Biochemist: A phenylalanine sits on a helix of our target, the ribonuclease P protein component, with a tyrosine and glutamines nearby.

The target sequence is: MSTYAFNRELRLLTPEHYQKVFQQAHSAGSPHLTIIARANNLSHPRLGLAVPKKQIKTAVGRNRFKRICRESFRLHQNQLANKDFVVIAKKSAQDLSNEELFNLLGKLWQRLSRPSRG

The starting minibinder, 73 residues long, is: EKLSASEFVEKAMGAMIIMLIFGDASFSDAREFYKFALNIFEKNGGSAKERKKLEDFFEALKEVFEEDEEEEE

Computed backbone of the complex, before any changes:
Amino acid sequence: MSTYAFNRELRLLTPEHYQKVFQQAHSAGSPHLTIIARANNLSHPRLGLAVPKKQIKTAVGRNRFKRICRESFRLHQNQLANKDFVVIAKKSAQDLSNEELFNLLGKLWQRLSRPSRG
Amino acid sequence: EKLSASEFVEKAMGAMIIMLIFGDASFSDAREFYKFALNIFEKNGGSAKERKKLEDFFEALKEVFEEDEEEEE
Repeated sequence: MSTYAFNRELRLLTPEHYQKVFQQAHSAGSPHLTIIARANNLSHPRLGLAVPKKQIKTAVGRNRFKRICRESFRLHQNQLANKDFVVIAKKSAQDLSNEELFNLLGKLWQRLSRPSRG
Repeated sequence: EKLSASEFVEKAMGAMIIMLIFGDASFSDAREFYKFALNIFEKNGGSAKERKKLEDFFEALKEVFEEDEEEEE
């Protein structure tokens, strides 16, 4: 049984959680997805997901994207800064293999986990 | 019930998040809501500080959600 749970505490759950990220975010992106992030005052990162139906039209595709994002986040969580992250899917994300998407997320986590520079 | 300028802006921002992330609204729908909210805010003597907050928030949404809206016929 896995010891790396993706607990409720690690999720953005409410509209207010997401709103605060967008109010003062910095971002990293690619043609396939964007991750925005905002420092939080917690001792851990959190993840929110936005997978618009107009971008990925099938429920299977949206659930796959979400699952890969959660797994990538879970595996990197000890290396992530204490920020709230929102991953937003673009249409072309569904064209990536699971491996390609996982690798892309790993690169983007690294860009967003650098210390803030003035 | 009357909302302060700050409360109005917070509720407007939250509504756009609900439309775009929790609902199925297009970015075009969110833009129309933004125009509507900004107009109401201005008519009620909104502060420049809170207006900028709302404008910056919408710009952040635009950067993320505005796409090549032109979709293929």

How are its variants judged?

Structural biologist: Each is compared with the running best, initially the starting design. All structures and mutation effects are computed predictions, not measurements.

Biochemist: What does Phe22Val do in the binder's first helix?

Structural biologist: Binder Phe22 rests against target Thr14, Pro15 and Tyr18. With valine, predicted binding is much weaker. The binder can't be placed reliably, perhaps because valine is too short to cover that patch.

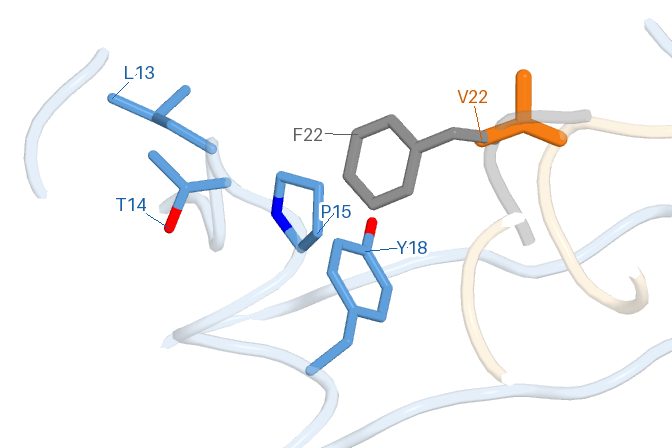
Phe22Val near target Thr14, Pro15 and Tyr18, with the old side chain gray, the new one orange and target residues blue. Only one of the repeated predictions is pictured each time, with dashes for its possible hydrogen bonds; the text goes by what most predictions agree on, which may be fewer bonds.

Biochemist: And Ile21Leu, next door?

Structural biologist: Ile21 touches target Tyr18, Phe22 and Ala50. Predicted binding weakens sharply. Leucine misses target Phe22, and binder Asp24 loses its salt bridge to target Lys53. Both side chains are hydrophobic and equally large, so branching probably matters.

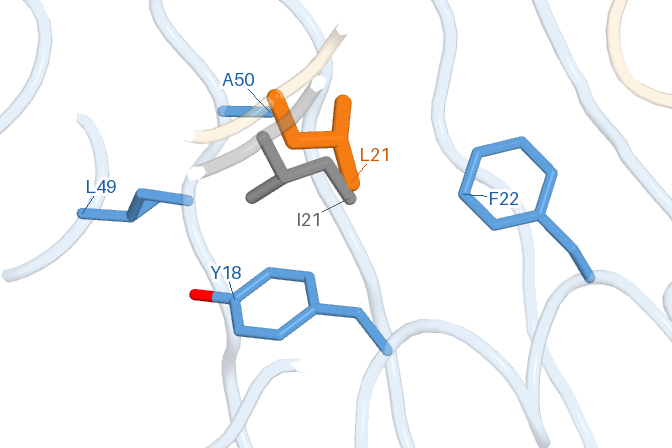
Ile21Leu beside target Tyr18, Phe22 and Ala50.

Biochemist: What about Met13Asn, earlier in that helix?

Structural biologist: Met13 lies against target Gln19 and Gln23. Predicted binding is essentially unchanged, so methionine stays. Asparagine reaches only Gln19, while binder Glu10 gains a hydrogen bond to Gln23, possibly compensating.

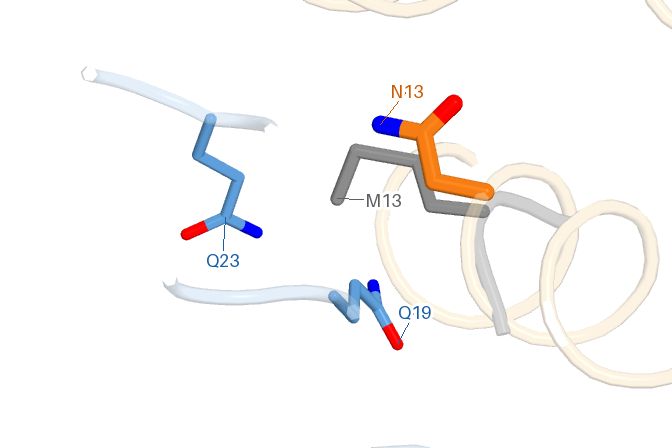
Met13Asn beside target Gln19 and Gln23.

Biochemist: Suppose Asp24Ala comes with Phe65Leu?

Structural biologist: Asp24, in a loop, pairs with target Lys53; Phe65, in the third helix, contacts target Phe22 and Pro52. Predicted binding is weaker. Alanine cannot form the salt bridge, and leucine meets target Ile88 instead. Either change could be responsible.

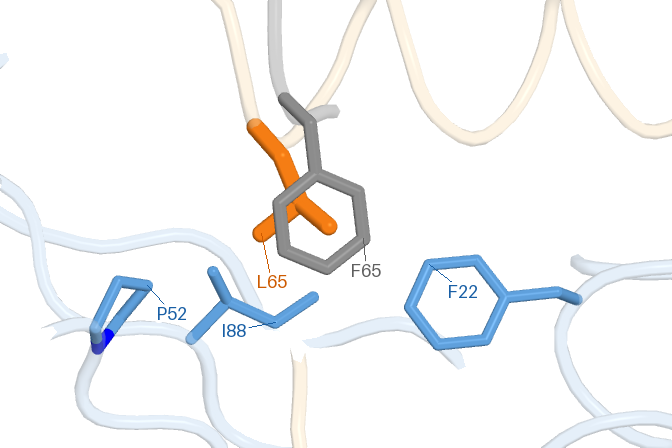
Phe65Leu among target Phe22, Pro52 and Ile88.

Biochemist: How does Phe27Glu with Glu67Lys fare?

Structural biologist: Phe27, in the second helix, has no consistent target contact; loop residue Glu67 hydrogen-bonds to target Gln55. Binding is predicted to be much weaker. Neither replacement engages the target steadily, and binder Asp24's salt bridge disappears. Glutamate might disturb the binder's fold, or lysine might be repelled by the target's lysines.

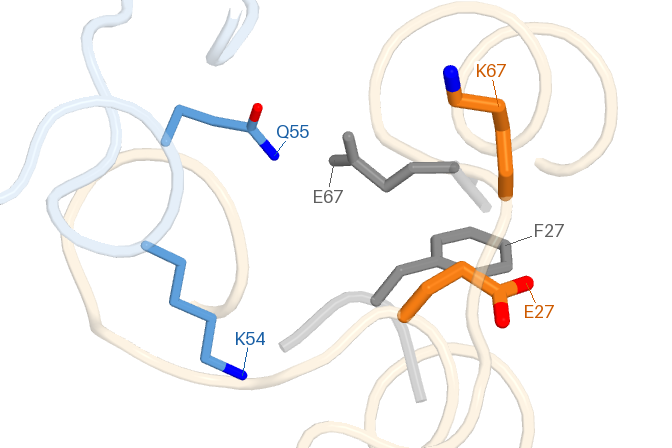
Glu67Lys and Phe27Glu, with target Lys54 and Gln55.

Biochemist: And Asp24Lys with Phe57Tyr?

Structural biologist: Asp24 bridges to target Lys53, and Phe57, in the third helix, meets target Gln19, Phe22 and Gln23. Predicted binding is far weaker, with no dependable arrangement of the complex. Charge repulsion is plausible, but tyrosine's added hydroxyl may also contribute.

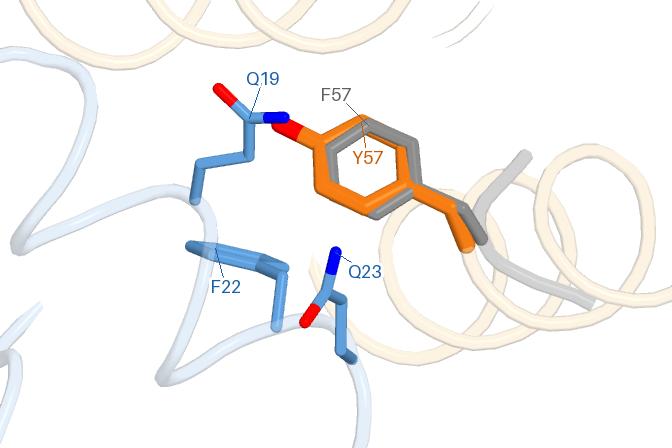
Phe57Tyr beside target Gln19, Phe22 and Gln23.

Biochemist: What happens with Ile21His?

Structural biologist: Replacing the isoleucine against target Tyr18, Phe22 and Ala50 greatly weakens predicted binding. The binder's placement becomes uncertain; a polar ring probably suits this hydrophobic patch poorly.

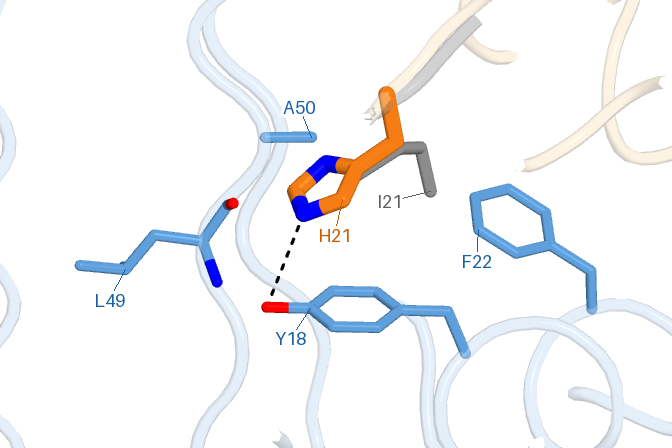
Ile21His near target Tyr18, Phe22 and Ala50.

Biochemist: What about Ile21Trp plus Asp24Trp?

Structural biologist: The original residues supply that same hydrophobic contact and the salt bridge to target Lys53. Predicted binding is much weaker, and no convincing complex emerges. Crowding, lost charge pairing or both could explain it.

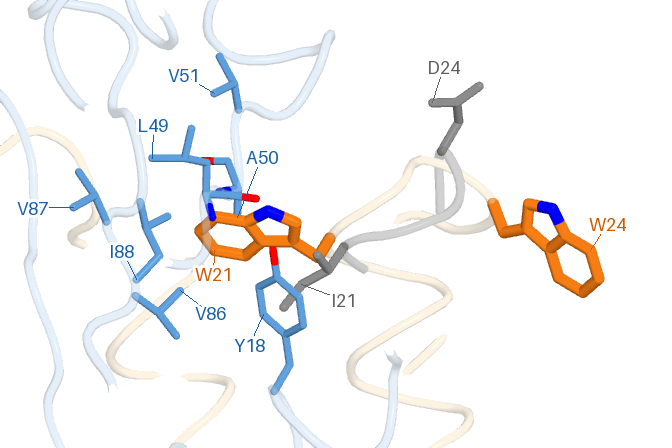
Ile21Trp and Asp24Trp overlaid on the earlier design's pose, with target Tyr18, Leu49, Ala50 and Ile88.

Biochemist: And Gly14Asn with Lys53Tyr on the binder?

Structural biologist: Gly14, in the first helix, makes a backbone hydrogen bond to target Gln19; binder Lys53, in the third, grazes target Gln23. Predicted binding stays about level, and neither mutation is kept. Asparagine retains the backbone bond and adds a side-chain bond to Gln19, while tyrosine bonds to Gln23. These may merely replace bonds to water.

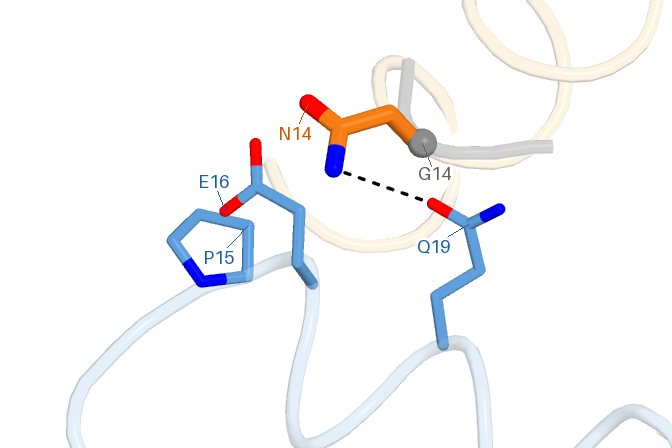
Gly14Asn near target Pro15, Glu16 and Gln19.

Biochemist: What does Glu10Asp change?

Structural biologist: Glu10, in the first helix, hydrogen-bonds to target Gln19 through backbone and side chain. Predicted binding hardly moves, so glutamate stays. Aspartate makes the same bonds, suggesting its shorter reach suffices.

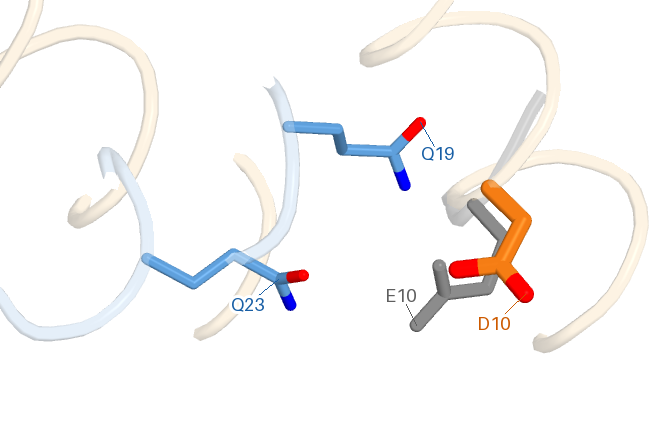
Glu10Asp beside target Gln19 and Gln23.

Biochemist: How about binder Phe22Gln?

Structural biologist: The ring covers target Thr14, Pro15 and Tyr18. Without it, predicted binding is far weaker and the binder's position is unresolved. Together with the valine variant, this suggests the patch wants a broad hydrophobic face.

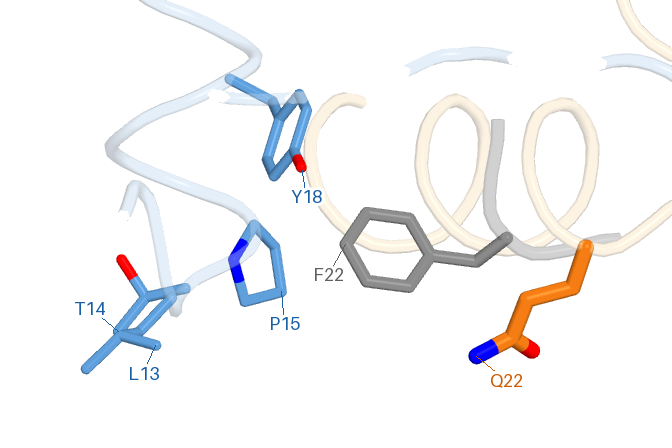
Phe22Gln near target Thr14, Pro15 and Tyr18.

Biochemist: And Val64Gly, in the third helix?

Structural biologist: Val64 presses against target Phe22 and Ile88. Predicted binding is stronger, making this the running best. Glycine only brushes target Thr34, Ile36 and Ile88, but binder Ala60 now meets target Phe22 and binder Ser26 meets target Lys54, although binder Ile21 loses target Ala50. Removing bulk may let the helix settle closer.

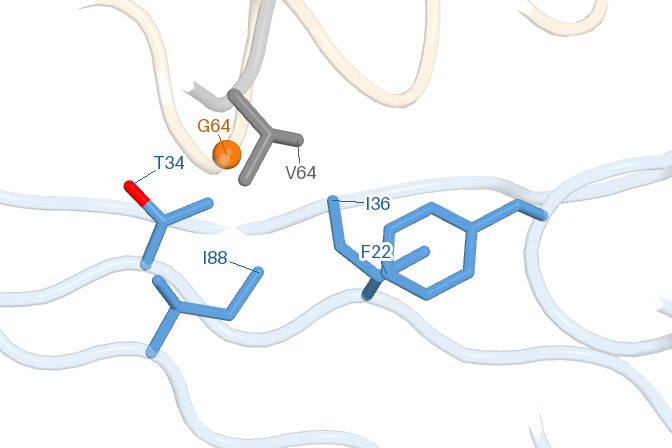
Val64Gly among target Phe22, Thr34, Ile36 and Ile88.

Biochemist: With Gly64 carried forward, what does Phe65Met do?

Structural biologist: Phe65 now contacts target Phe22, Ala50, Pro52 and Ile88. Predicted binding becomes much weaker. Methionine only skims the surface, the binder shifts, and its Ser26 leaves target Lys54. A flexible chain apparently cannot substitute for the rigid ring.

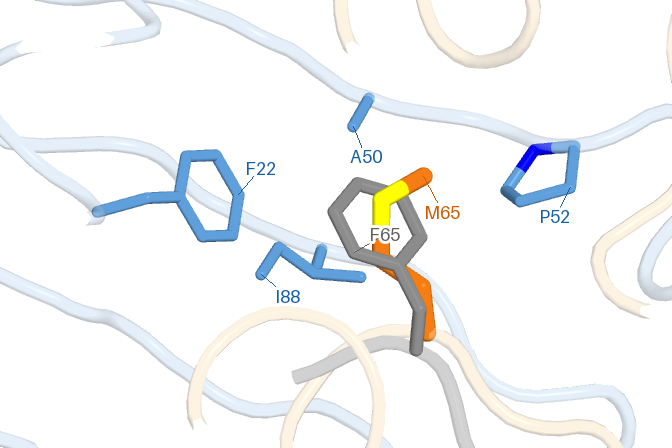
Phe65Met among target Phe22, Ala50, Pro52 and Ile88.

Biochemist: What about Met13Glu?

Structural biologist: Methionine still lies against target Gln19 and Gln23. Predicted binding is similar, so the running best stands. Glutamate hydrogen-bonds to both, and binder Glu10 bonds to Gln23, but binder Ile21 loses target Phe22. Gains and losses may cancel.

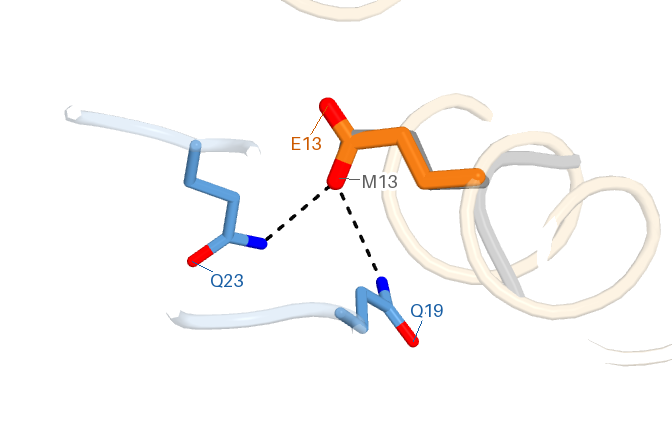
Met13Glu beside target Gln19 and Gln23.

Biochemist: And Met13Gln with Glu63Arg?

Structural biologist: Met13 touches those same glutamines; Glu63, in the third helix, hardly reaches target Ser27 and Thr34. Predicted binding strengthens, and both mutations join the running best. Gln13 lies against both glutamines and hydrogen-bonds to them, while Arg63 bonds to Ser27 and makes a backbone hydrogen bond with Thr34. Again binder Glu10 gains target Gln23 and binder Ile21 loses target Phe22. Better polar pairing is a likely reason, but neither mutation can be credited alone.

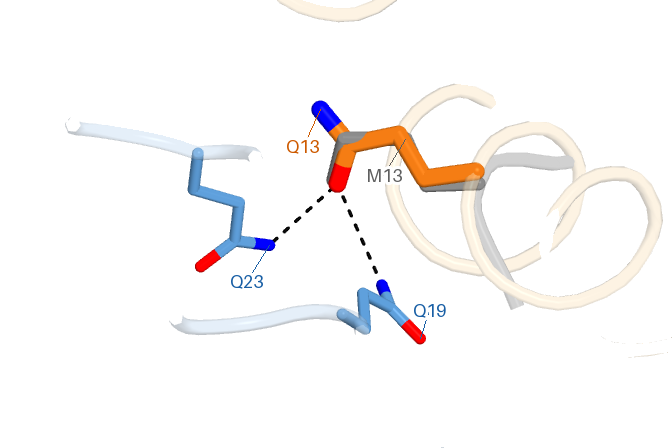
Met13Gln beside target Gln19 and Gln23.

Biochemist: On that background, how does Phe57Trp with Gly64Asn fare?

Structural biologist: Phe57 contacts target Gln19, Phe22 and Gln23; Gly64 lightly touches target Thr34, Ile88 and Lys90. Predicted binding is far weaker. Tryptophan keeps its partners and hydrogen-bonds to Gln19's backbone, and asparagine meets Ile88. However, binder Glu10 loses its side-chain bonds to both glutamines, and binder Gln13 its bond to Gln19. Added bulk at either position may disrupt that network.

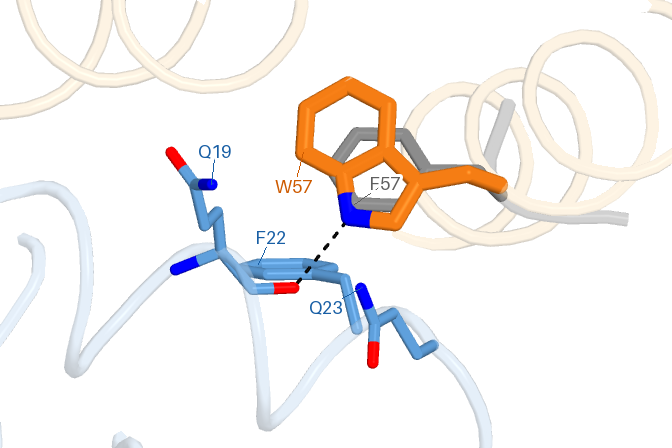
Phe57Trp beside target Gln19, Phe22 and Gln23.

Biochemist: What about Ile17Lys with Glu70Gln?

Structural biologist: Ile17, in the first helix, nestles among target Pro15, Tyr18, Gln19 and Phe22; Glu70, in the fourth, has no lasting target contact. Predicted binding weakens greatly, leaving no trustworthy placement. Burying lysine's charge is the likelier cause, though this variant doesn't isolate it.

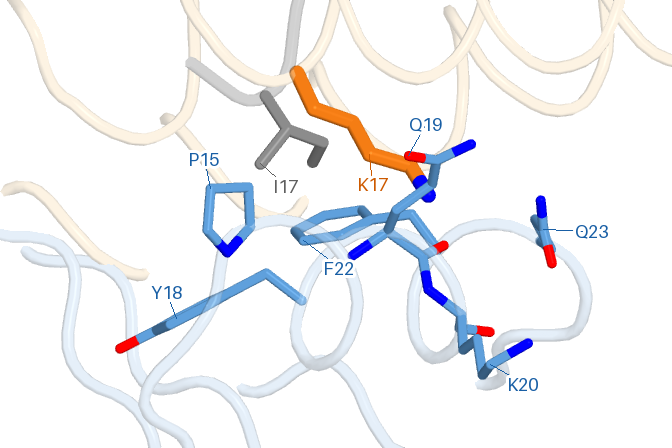
Ile17Lys overlaid on the earlier design's pose, near target Pro15, Tyr18, Gln19 and Phe22.

Biochemist: And Lys49Ala?

Structural biologist: Lys49, in the third helix, doesn't engage the target steadily. Predicted binding is about the same, and lysine stays. Alanine makes no steady contact either, which probably explains the indifference.

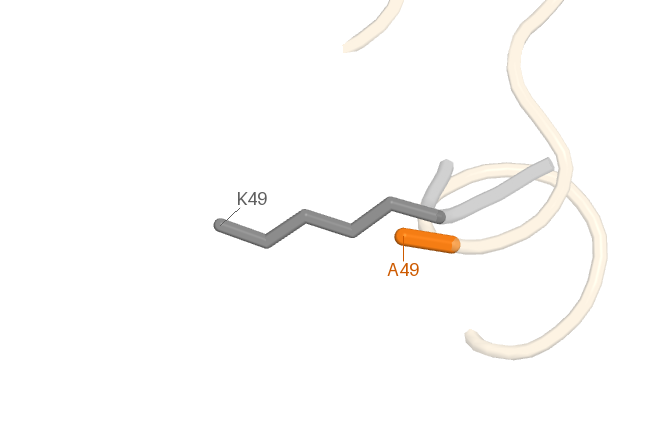
Lys49Ala, with no target residue close enough to draw.

Biochemist: Which design is best overall?

Structural biologist: The one carrying Met13Gln, Glu63Arg and Val64Gly. Its predicted binding is much stronger than the starting design's, and its interface is confidently modelled.

Its sequence is: EKLSASEFVEKAQGAMIIMLIFGDASFSDAREFYKFALNIFEKNGGSAKERKKLEDFFEALKRGFEEDEEEEE

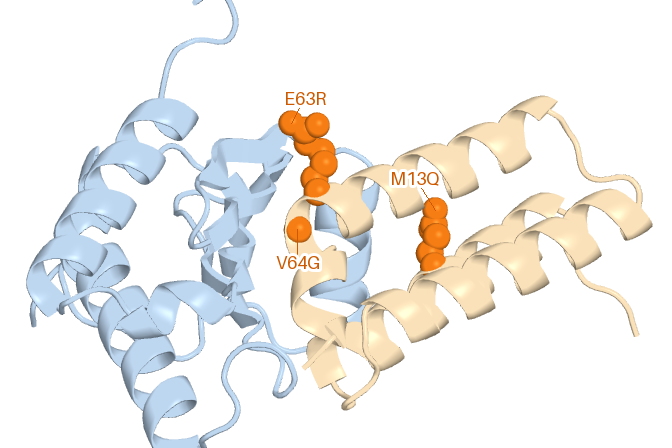
The whole final complex, target pale blue and binder pale orange, with side chains that differ from the start as orange spheres.

Biochemist: So what does this target want from a binder?

Structural biologist: The predictions favor closely fitted hydrophobic side chains around target Pro15, Tyr18 and Phe22: isoleucines at binder positions 17 and 21, and phenylalanines at 22, 57 and 65. The evidence for 17 and 57 comes only from paired mutations. At 64, glycine is favored over valine.

Around that core, they favor binder Gln13 and Arg63 together, facing the target's glutamines and its Ser27 and Thr34 respectively. Either acidic residue serves at binder position 10, and Asp24 seems worth keeping opposite target Lys53. They argue against shrinking or reshaping the core's isoleucines and rings, putting polar groups in their place, or assuming that extra hydrogen bonds alone will help.